The target is a MoaD/ThiS family protein from Symbiobacterium.

Target sequence: MVTVRLFGTLRLDARQRQVAVDASTVAEALQKTAAALGLPDAGPLQAATVYVNGERAGMRTRLRDGDELYLLSPAAGG

Starting binder: SLSVEERRRILLEDLKELLSKAKSEEDRKEIKERFLEHFKEVMRKGGMSPKAANKSGGMSAEDMAAILGDVMSDEEVEEFFRRLQ

Predicted structure:
Amino acid sequence: MVTVRLFGTLRLDARQRQVAVDASTVAEALQKTAAALGLPDAGPLQAATVYVNGERAGMRTRLRDGDELYLLSPAAGG
Amino acid sequence: SLSVEERRRILLEDLKELLSKAKSEEDRKEIKERFLEHFKEVMRKGGMSPKAANKSGGMSAEDMAAILGDVMSDEEVEEFFRRLQ
């Protein structure tokens, strides 16, 4: 329904380019992405920068079928 | 397991794709800054400086600059690599 594409070190760590999730908000999409990656919760993804269809988006941004979320790794702590 | 060179290639392709989709200069700046940190992290984990990694990698700095030229001006590319070093 919605495609979540991983960029940066998130992509490197997950060894996946993308996941497909059924979600109506960015927050829900991150939660389901974490589950698909085998994470216990969305905590590791909470600091990521999200773009929806090329525009910066927040957690409450609504999603429609066919939307693409670009999930960019947070600035590295190291 | 991914080699340092493979990680660099993936980051380069990701940077190019994100810049090609960015709709504002503010977003472009954020993307470039984030990937600068990502490249540094990859080099640090590999135990190599950016200069040494470039010499030992399969993809030269010239190859990387050529790929980024599709989404960054020559000046932007020069600044990006200067800051990476």

All structures and binding changes here are computed predictions, not laboratory measurements.

Is the effect of the binder swaps R8K + H38L + V71I on predicted affinity positive, negative, or null? Essentially null, so the starting design stays. On binder helix 2, H38 lies against the target's T9 and S73, while leucine reaches only T9. The other two positions make no lasting contact, and these conservative swaps add none.

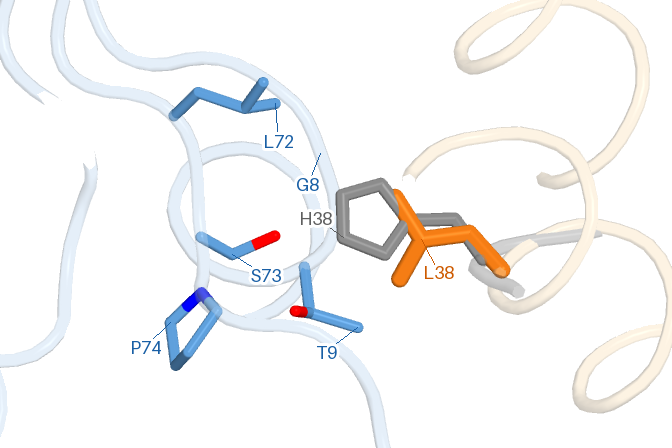
H38L near target T9 and S73, with the old side chain gray, the new one orange and target residues blue. Only one of the repeated predictions is pictured each time, with dashes for its possible hydrogen bonds; the text counts only contacts that most of the models share.

In the model, does R7G + D14L + R34K tighten or loosen the complex? It loosens it greatly, leaving no reliable binding arrangement. D14, on binder helix 1, forms a salt bridge with the target's R11 and a hydrogen bond to its G8 backbone; leucine can do neither. That is a plausible cause, but binder R7's contact with target L12 and R34's hydrogen bonds to target T49 and S73 are also at stake.

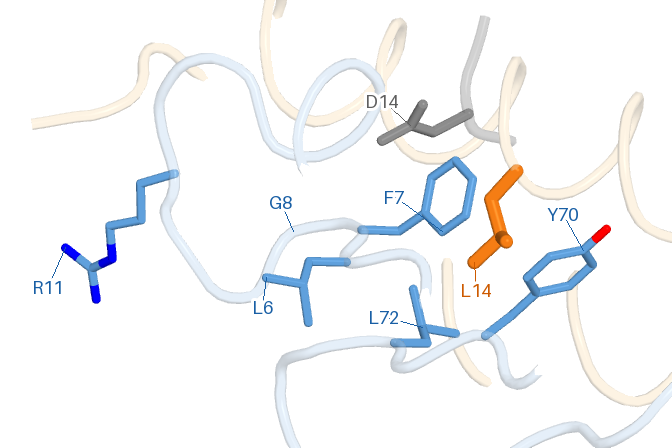
D14L beside target F7, G8 and R11.

K45R would impair predicted recognition of the target: true or false? False; recognition improves, and this becomes the best design so far. K45, on helix 2, has no stable partner, whereas arginine forms a salt bridge with the target's D13, probably helped by its longer reach. Binder H38 also gains hydrogen bonds to target T9.

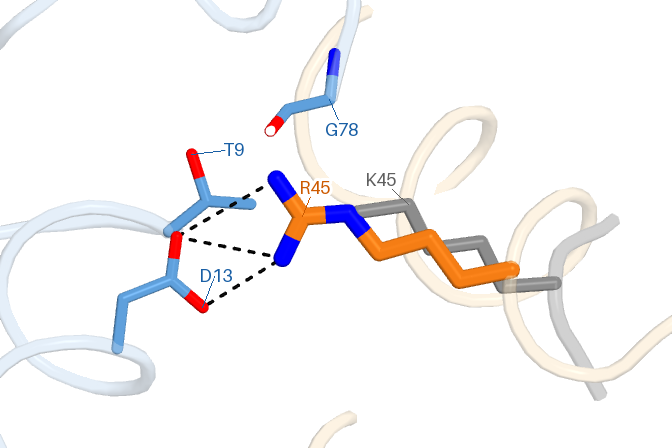
K45R with target T9 and D13.

Does predicted binding rise after D14Y + E41K + R45K? No, it falls sharply, and the model cannot place the binder with confidence. Tyrosine removes the charge that pairs with target R11, and R45K undoes the previous gain. E41K reverses a charge on helix 2, beside target T9 and the G78 backbone. Any of these could contribute.

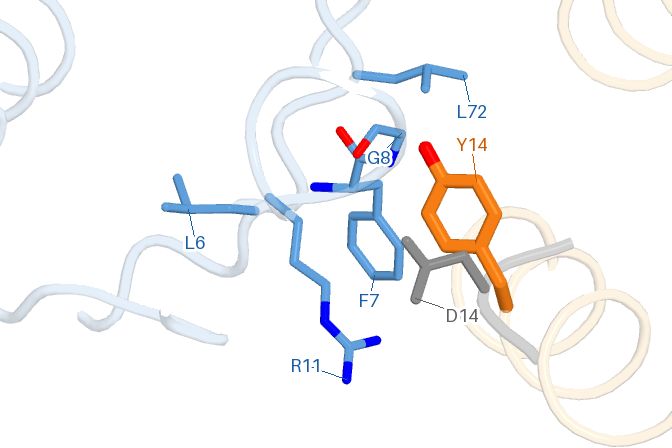
D14Y laid onto the earlier design's pose, near target F7, G8 and R11.

Does E30D + R34L + R45F leave predicted binding unchanged? No, it goes down. On helix 2, the shorter D30 keeps its salt bridge to target R56, but positions 30 and 34 both lose hydrogen bonds to target T49. F45 cannot pair with target D13. Leucine's contacts with target L72 and P74 apparently do not make up for the lost polar links.

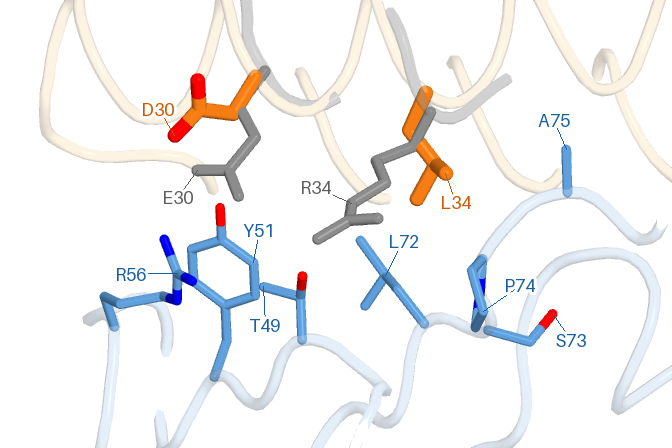
R34L and E30D near target T49, R56, L72 and P74.

Is E17D positive, negative, or null for predicted affinity? Negative. Both acids, on helix 1, pair with the target's R5 and rest against its F7, so the contacts do not explain the drop. Aspartate's shorter reach or weaker preference for helices may matter.

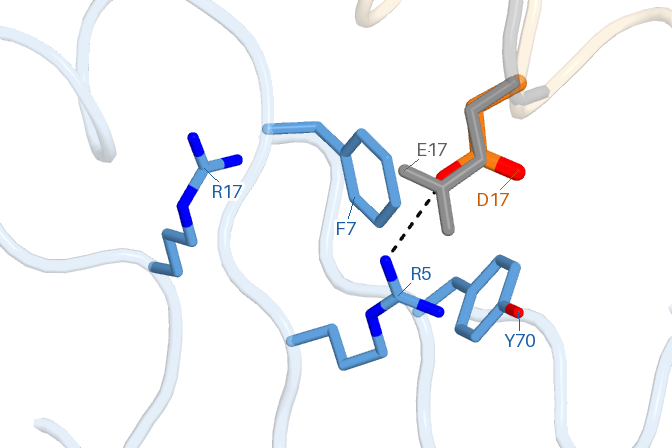
E17D beside target R5 and F7.

Does E17Y + K21W + D27F tighten or loosen the modelled complex? It loosens it. Y17 hydrogen-bonds to target Y70, W21 on helix 1 spreads across target Y51, G54 and Y70, and F27 on helix 2 keeps the contact with Y51. However, salt bridges from binder position 17 to target R5 and from binder K23 to target E55 disappear. Extra aromatic contact seems a poor trade for them.

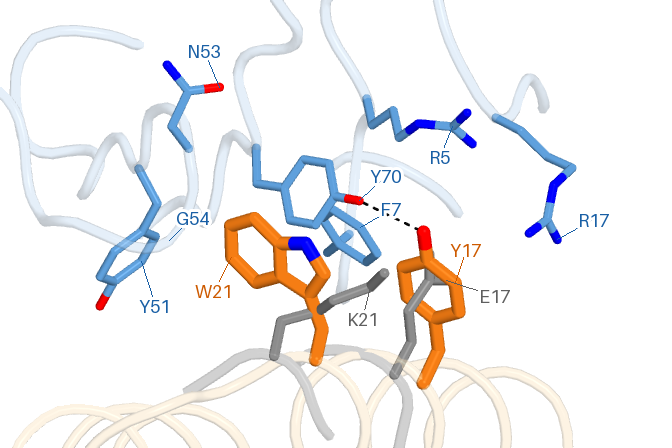
E17Y and K21W near target R5, F7, Y51 and Y70.

R8L + R34K + N54F would impair predicted recognition: true or false? False; it improves, and all three swaps carry forward. K34 stays against target L72 but gives up arginine's hydrogen bond to target T49, while binder E30 switches its hydrogen bond from T49 to target Y51. Positions 8 and 54, on helices 1 and 3, have no steady target partner. The source of the gain is unclear, though K34 is evidently compatible with this interface.

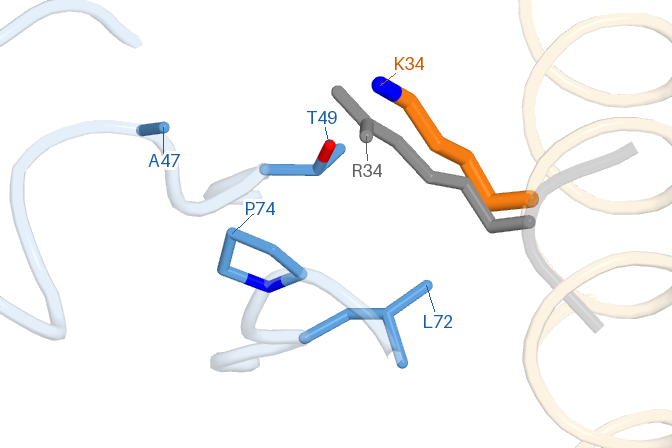
R34K near target T49 and L72.

Determine whether predicted binding rises after H38N. No, it falls. Histidine touches the target's G8, T9, L72 and A75 and hydrogen-bonds to T9 and the S73 backbone. The smaller asparagine holds only T9, suggesting that it fills this site less well in the present design.

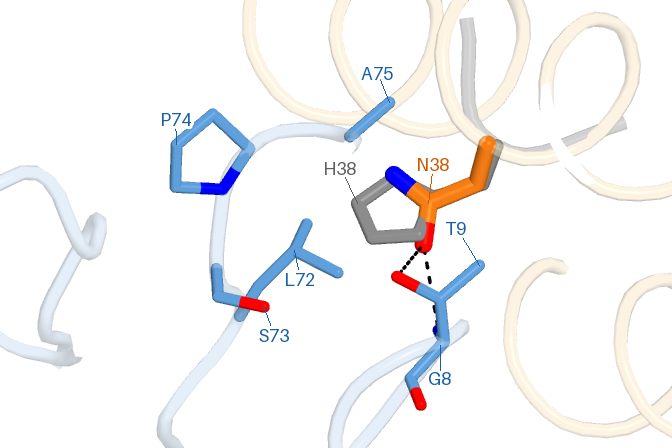
H38N among target G8, T9, L72, S73 and A75.

Does E25K leave predicted binding unchanged? Yes, roughly, and it is not kept. Neither side chain at this helix 2 position engages the target, which probably explains why reversing the charge matters so little.

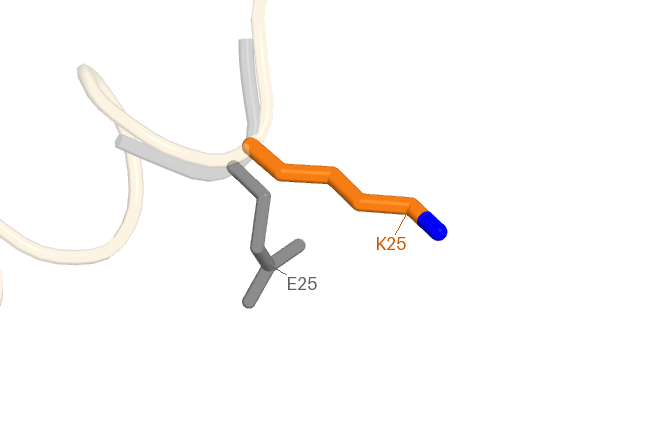
E25K, with no target residue close enough to draw.

Is the predicted effect of E5K + R7K + H38N positive, negative, or null? Negative. K7 keeps its contact with target L12 and avoids arginine's close approach to the like-charged target R15, while position 5 on helix 1 remains unengaged. N38 hydrogen-bonds to target T9 and S73 but again lacks histidine's contacts with G8, L72 and A75, consistent with its loss when tried alone.

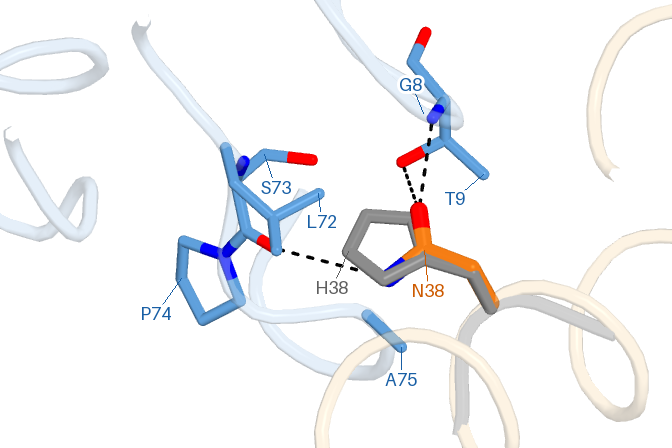
H38N beside target T9 and S73.

In the model, does E5R + F35M + H38N tighten or loosen the complex? It tightens it, giving a new best design so far. R5 on the binder makes no lasting contact, and M35 on helix 2 meets target L72 as phenylalanine did. N38 now touches target G8 and A75 while hydrogen-bonding to T9 and S73. Binder D14 and E17 both gain salt bridges to target R17. Since H38N alone loses ground, the benefit seems to depend on its companions; perhaps flexible methionine lets the helices settle differently.

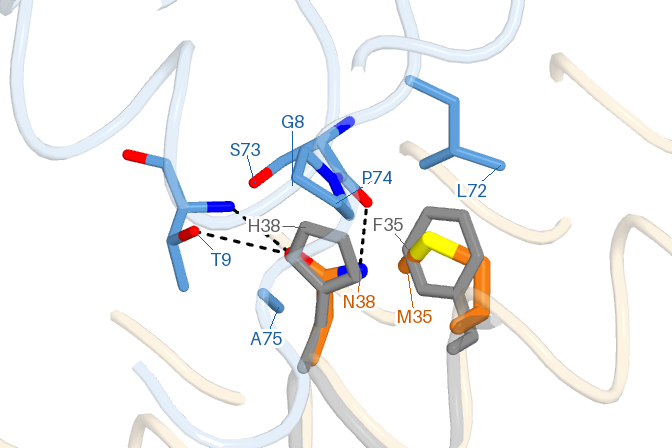
H38N and F35M near target G8, T9, L72 and S73.

D14E + E37Q + N38D would impair predicted recognition: true or false? True. E14 preserves the links to target G8, R11 and R17, and Q37 on helix 2 loses only a glancing contact with target A75. D38 still hydrogen-bonds to target T9 and S73, but no longer to their backbones. Losing asparagine's hydrogen-bond donor may be the cost, although binder M35 also leaves target L72.

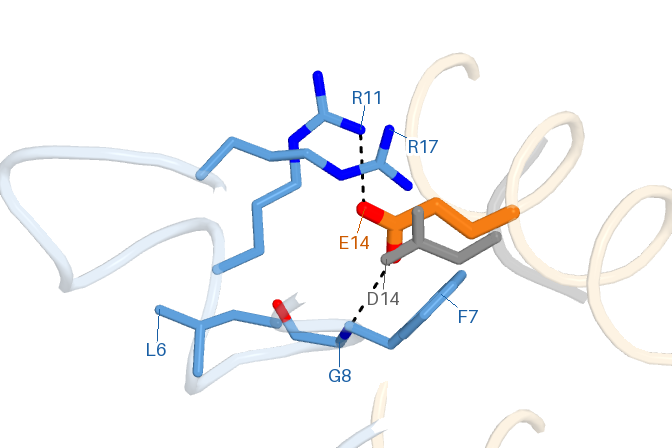
D14E with target G8, R11 and R17.

Does predicted binding rise after R7H + A22P + N38M? No, it falls. H7 still touches target L12. M38 lies against target G8, T9 and L72 through P74 but loses asparagine's hydrogen bonds. Proline in the binder's loop only grazes target G54, as alanine did, while neighboring K23 loses its bond to the target's N53 backbone. Either loss could matter.

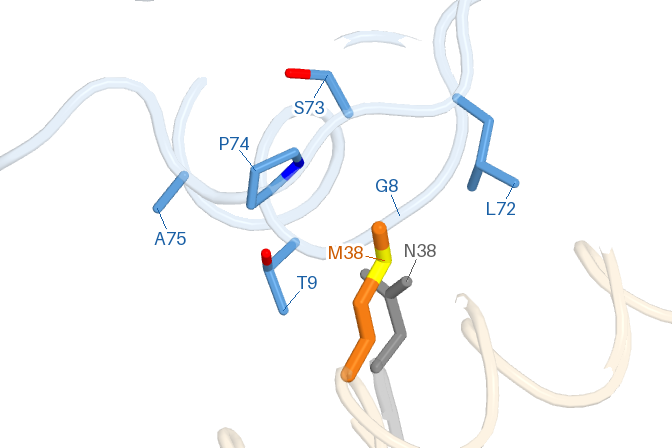
N38M among target G8, T9, L72, S73 and P74.

Does I10F + K21T + E37V leave predicted binding unchanged? Yes, about the same, so the best design so far stands. F10 on helix 1 keeps isoleucine's contacts with target R11 and L12 and adds a backbone hydrogen bond to R11. T21 still meets target Y70, and V37 rests on target A75 and A76. These additions bring no clear net benefit.

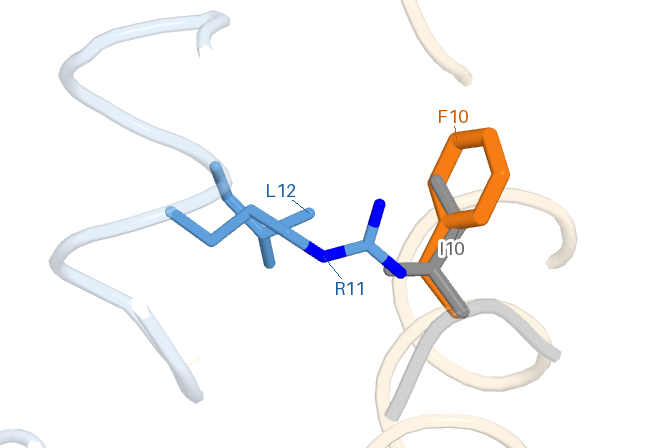
I10F against target R11 and L12.

Is L11F + K21R + A22R positive, negative, or null for predicted affinity? Strongly negative. R21 leaves target Y70 for N53 and a salt bridge with E68, and R22 finds no partner. Binder E17 loses its hydrogen bond to Y70, and binder K23 its hold on target N53 and E55. F11 on helix 1 keeps leucine's contacts with target G8 and L12, though its bulk may fit poorly. The new salt bridge does not rescue the combination.

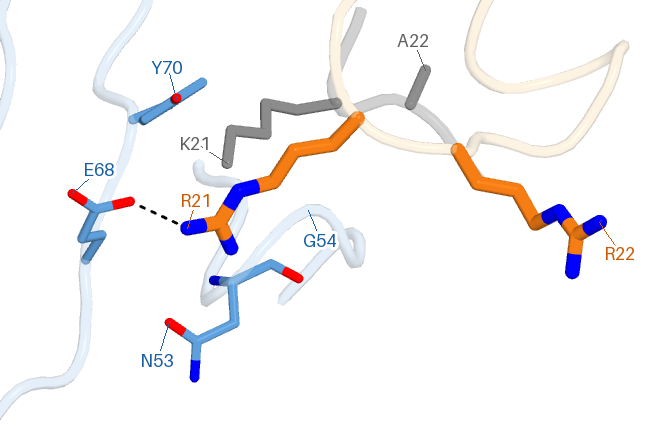
K21R and A22R near target N53, E68 and Y70.

Does D14K + M35F + N38L tighten or loosen the modelled complex? It loosens it severely, and no dependable arrangement emerges. K14 puts a positive charge where aspartate paired with target R11 and R17, L38 cannot make asparagine's hydrogen bonds, and F35 restores the ring that lay by target L72. Earlier designs accommodate both L38 and F35, making position 14 the leading suspect.

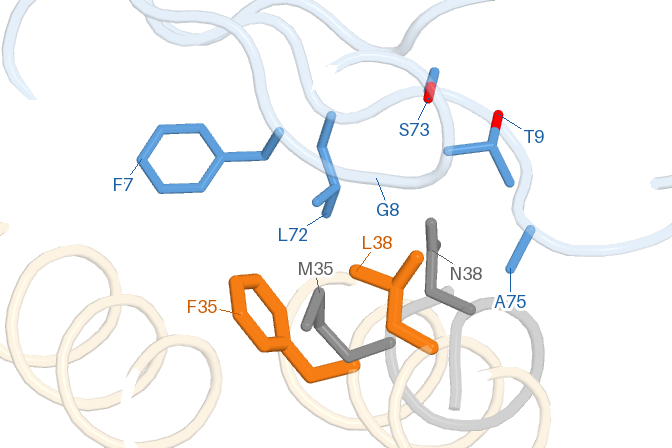
N38L and M35F near target G8, T9, L72 and S73.

R7N + I31L + E41P would impair predicted recognition: true or false? True. N7 retains target L12, and L31 on helix 2 retains target Y51, but P41 only brushes target T9 and A75, where glutamate sat snugly. Proline may also distort the helix near binder N38 and R45.

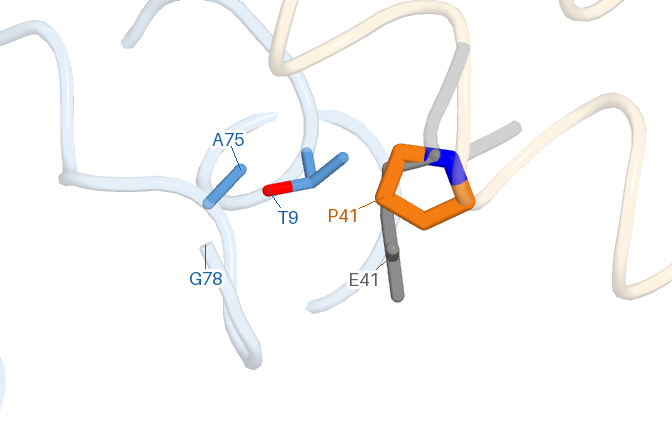
E41P near target T9 and A75.

Determine whether predicted binding rises after R7Q + L18M + E41Y. No, it stays about flat, and the swaps are dropped. Q7 keeps target L12. M18 on helix 1 adds target Y51 to leucine's contacts with F7, Y70 and L72, and Y41 extends to target A76. These sites appear to accept the substitutes without rewarding them.

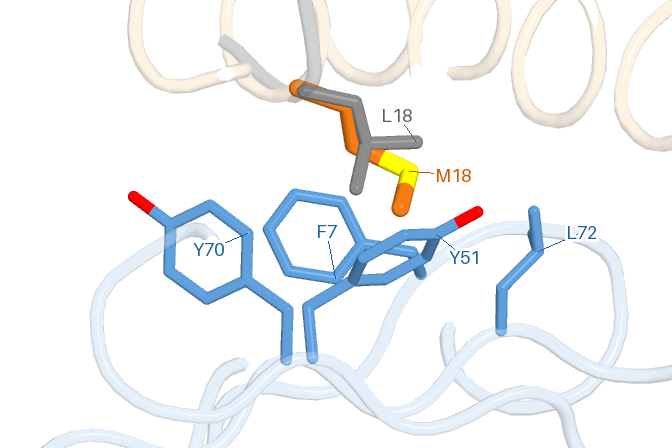
L18M among target F7, Y51, Y70 and L72.

The best design overall comes from round 12 and carries E5R + R8L + R34K + F35M + H38N + K45R + N54F. Its modelled interface is confident, and its predicted binding is far better than at the start.

Final binder: SLSVRERLRILLEDLKELLSKAKSEEDRKEIKEKMLENFKEVMRRGGMSPKAAFKSGGMSAEDMAAILGDVMSDEEVEEFFRRLQ

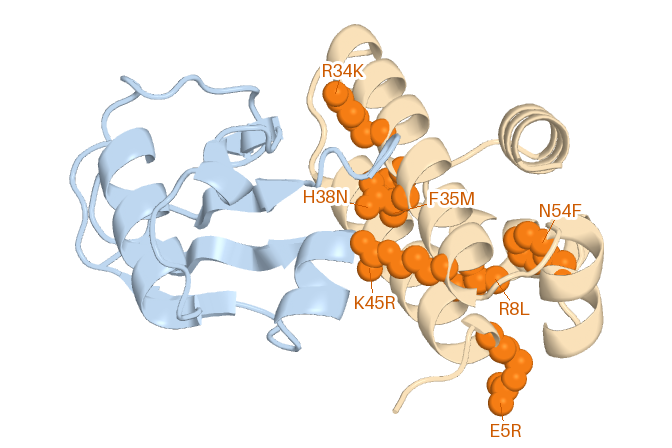
The final complex, with the target pale blue, the binder pale orange and changed side chains as orange spheres.

The predictions favor two helices that combine nonpolar packing with well-placed charges. Helix 1 needs an acid at 14, facing target R11, R17 and the G8 backbone, and glutamate at 17, facing target R5 and R17. Every combination removing the acid at 14 loses its reliable pose, though that change is never tested alone. Nonpolar residues at binder positions 11, 18, 31 and 35 cover the target's G8, L12, F7, Y51, Y70 and L72.

On helix 2, arginine at 45, paired with target D13, is the only gain shown by a single swap. E30 pairs with target R56. Position 38 suits a hydrogen-bonding side chain facing target T9 and S73: histidine originally, asparagine only alongside E5R + F35M. The models argue against shortening E17, and more tentatively against proline at 41, arginines at 21 and 22, and trading salt bridges for aromatic bulk.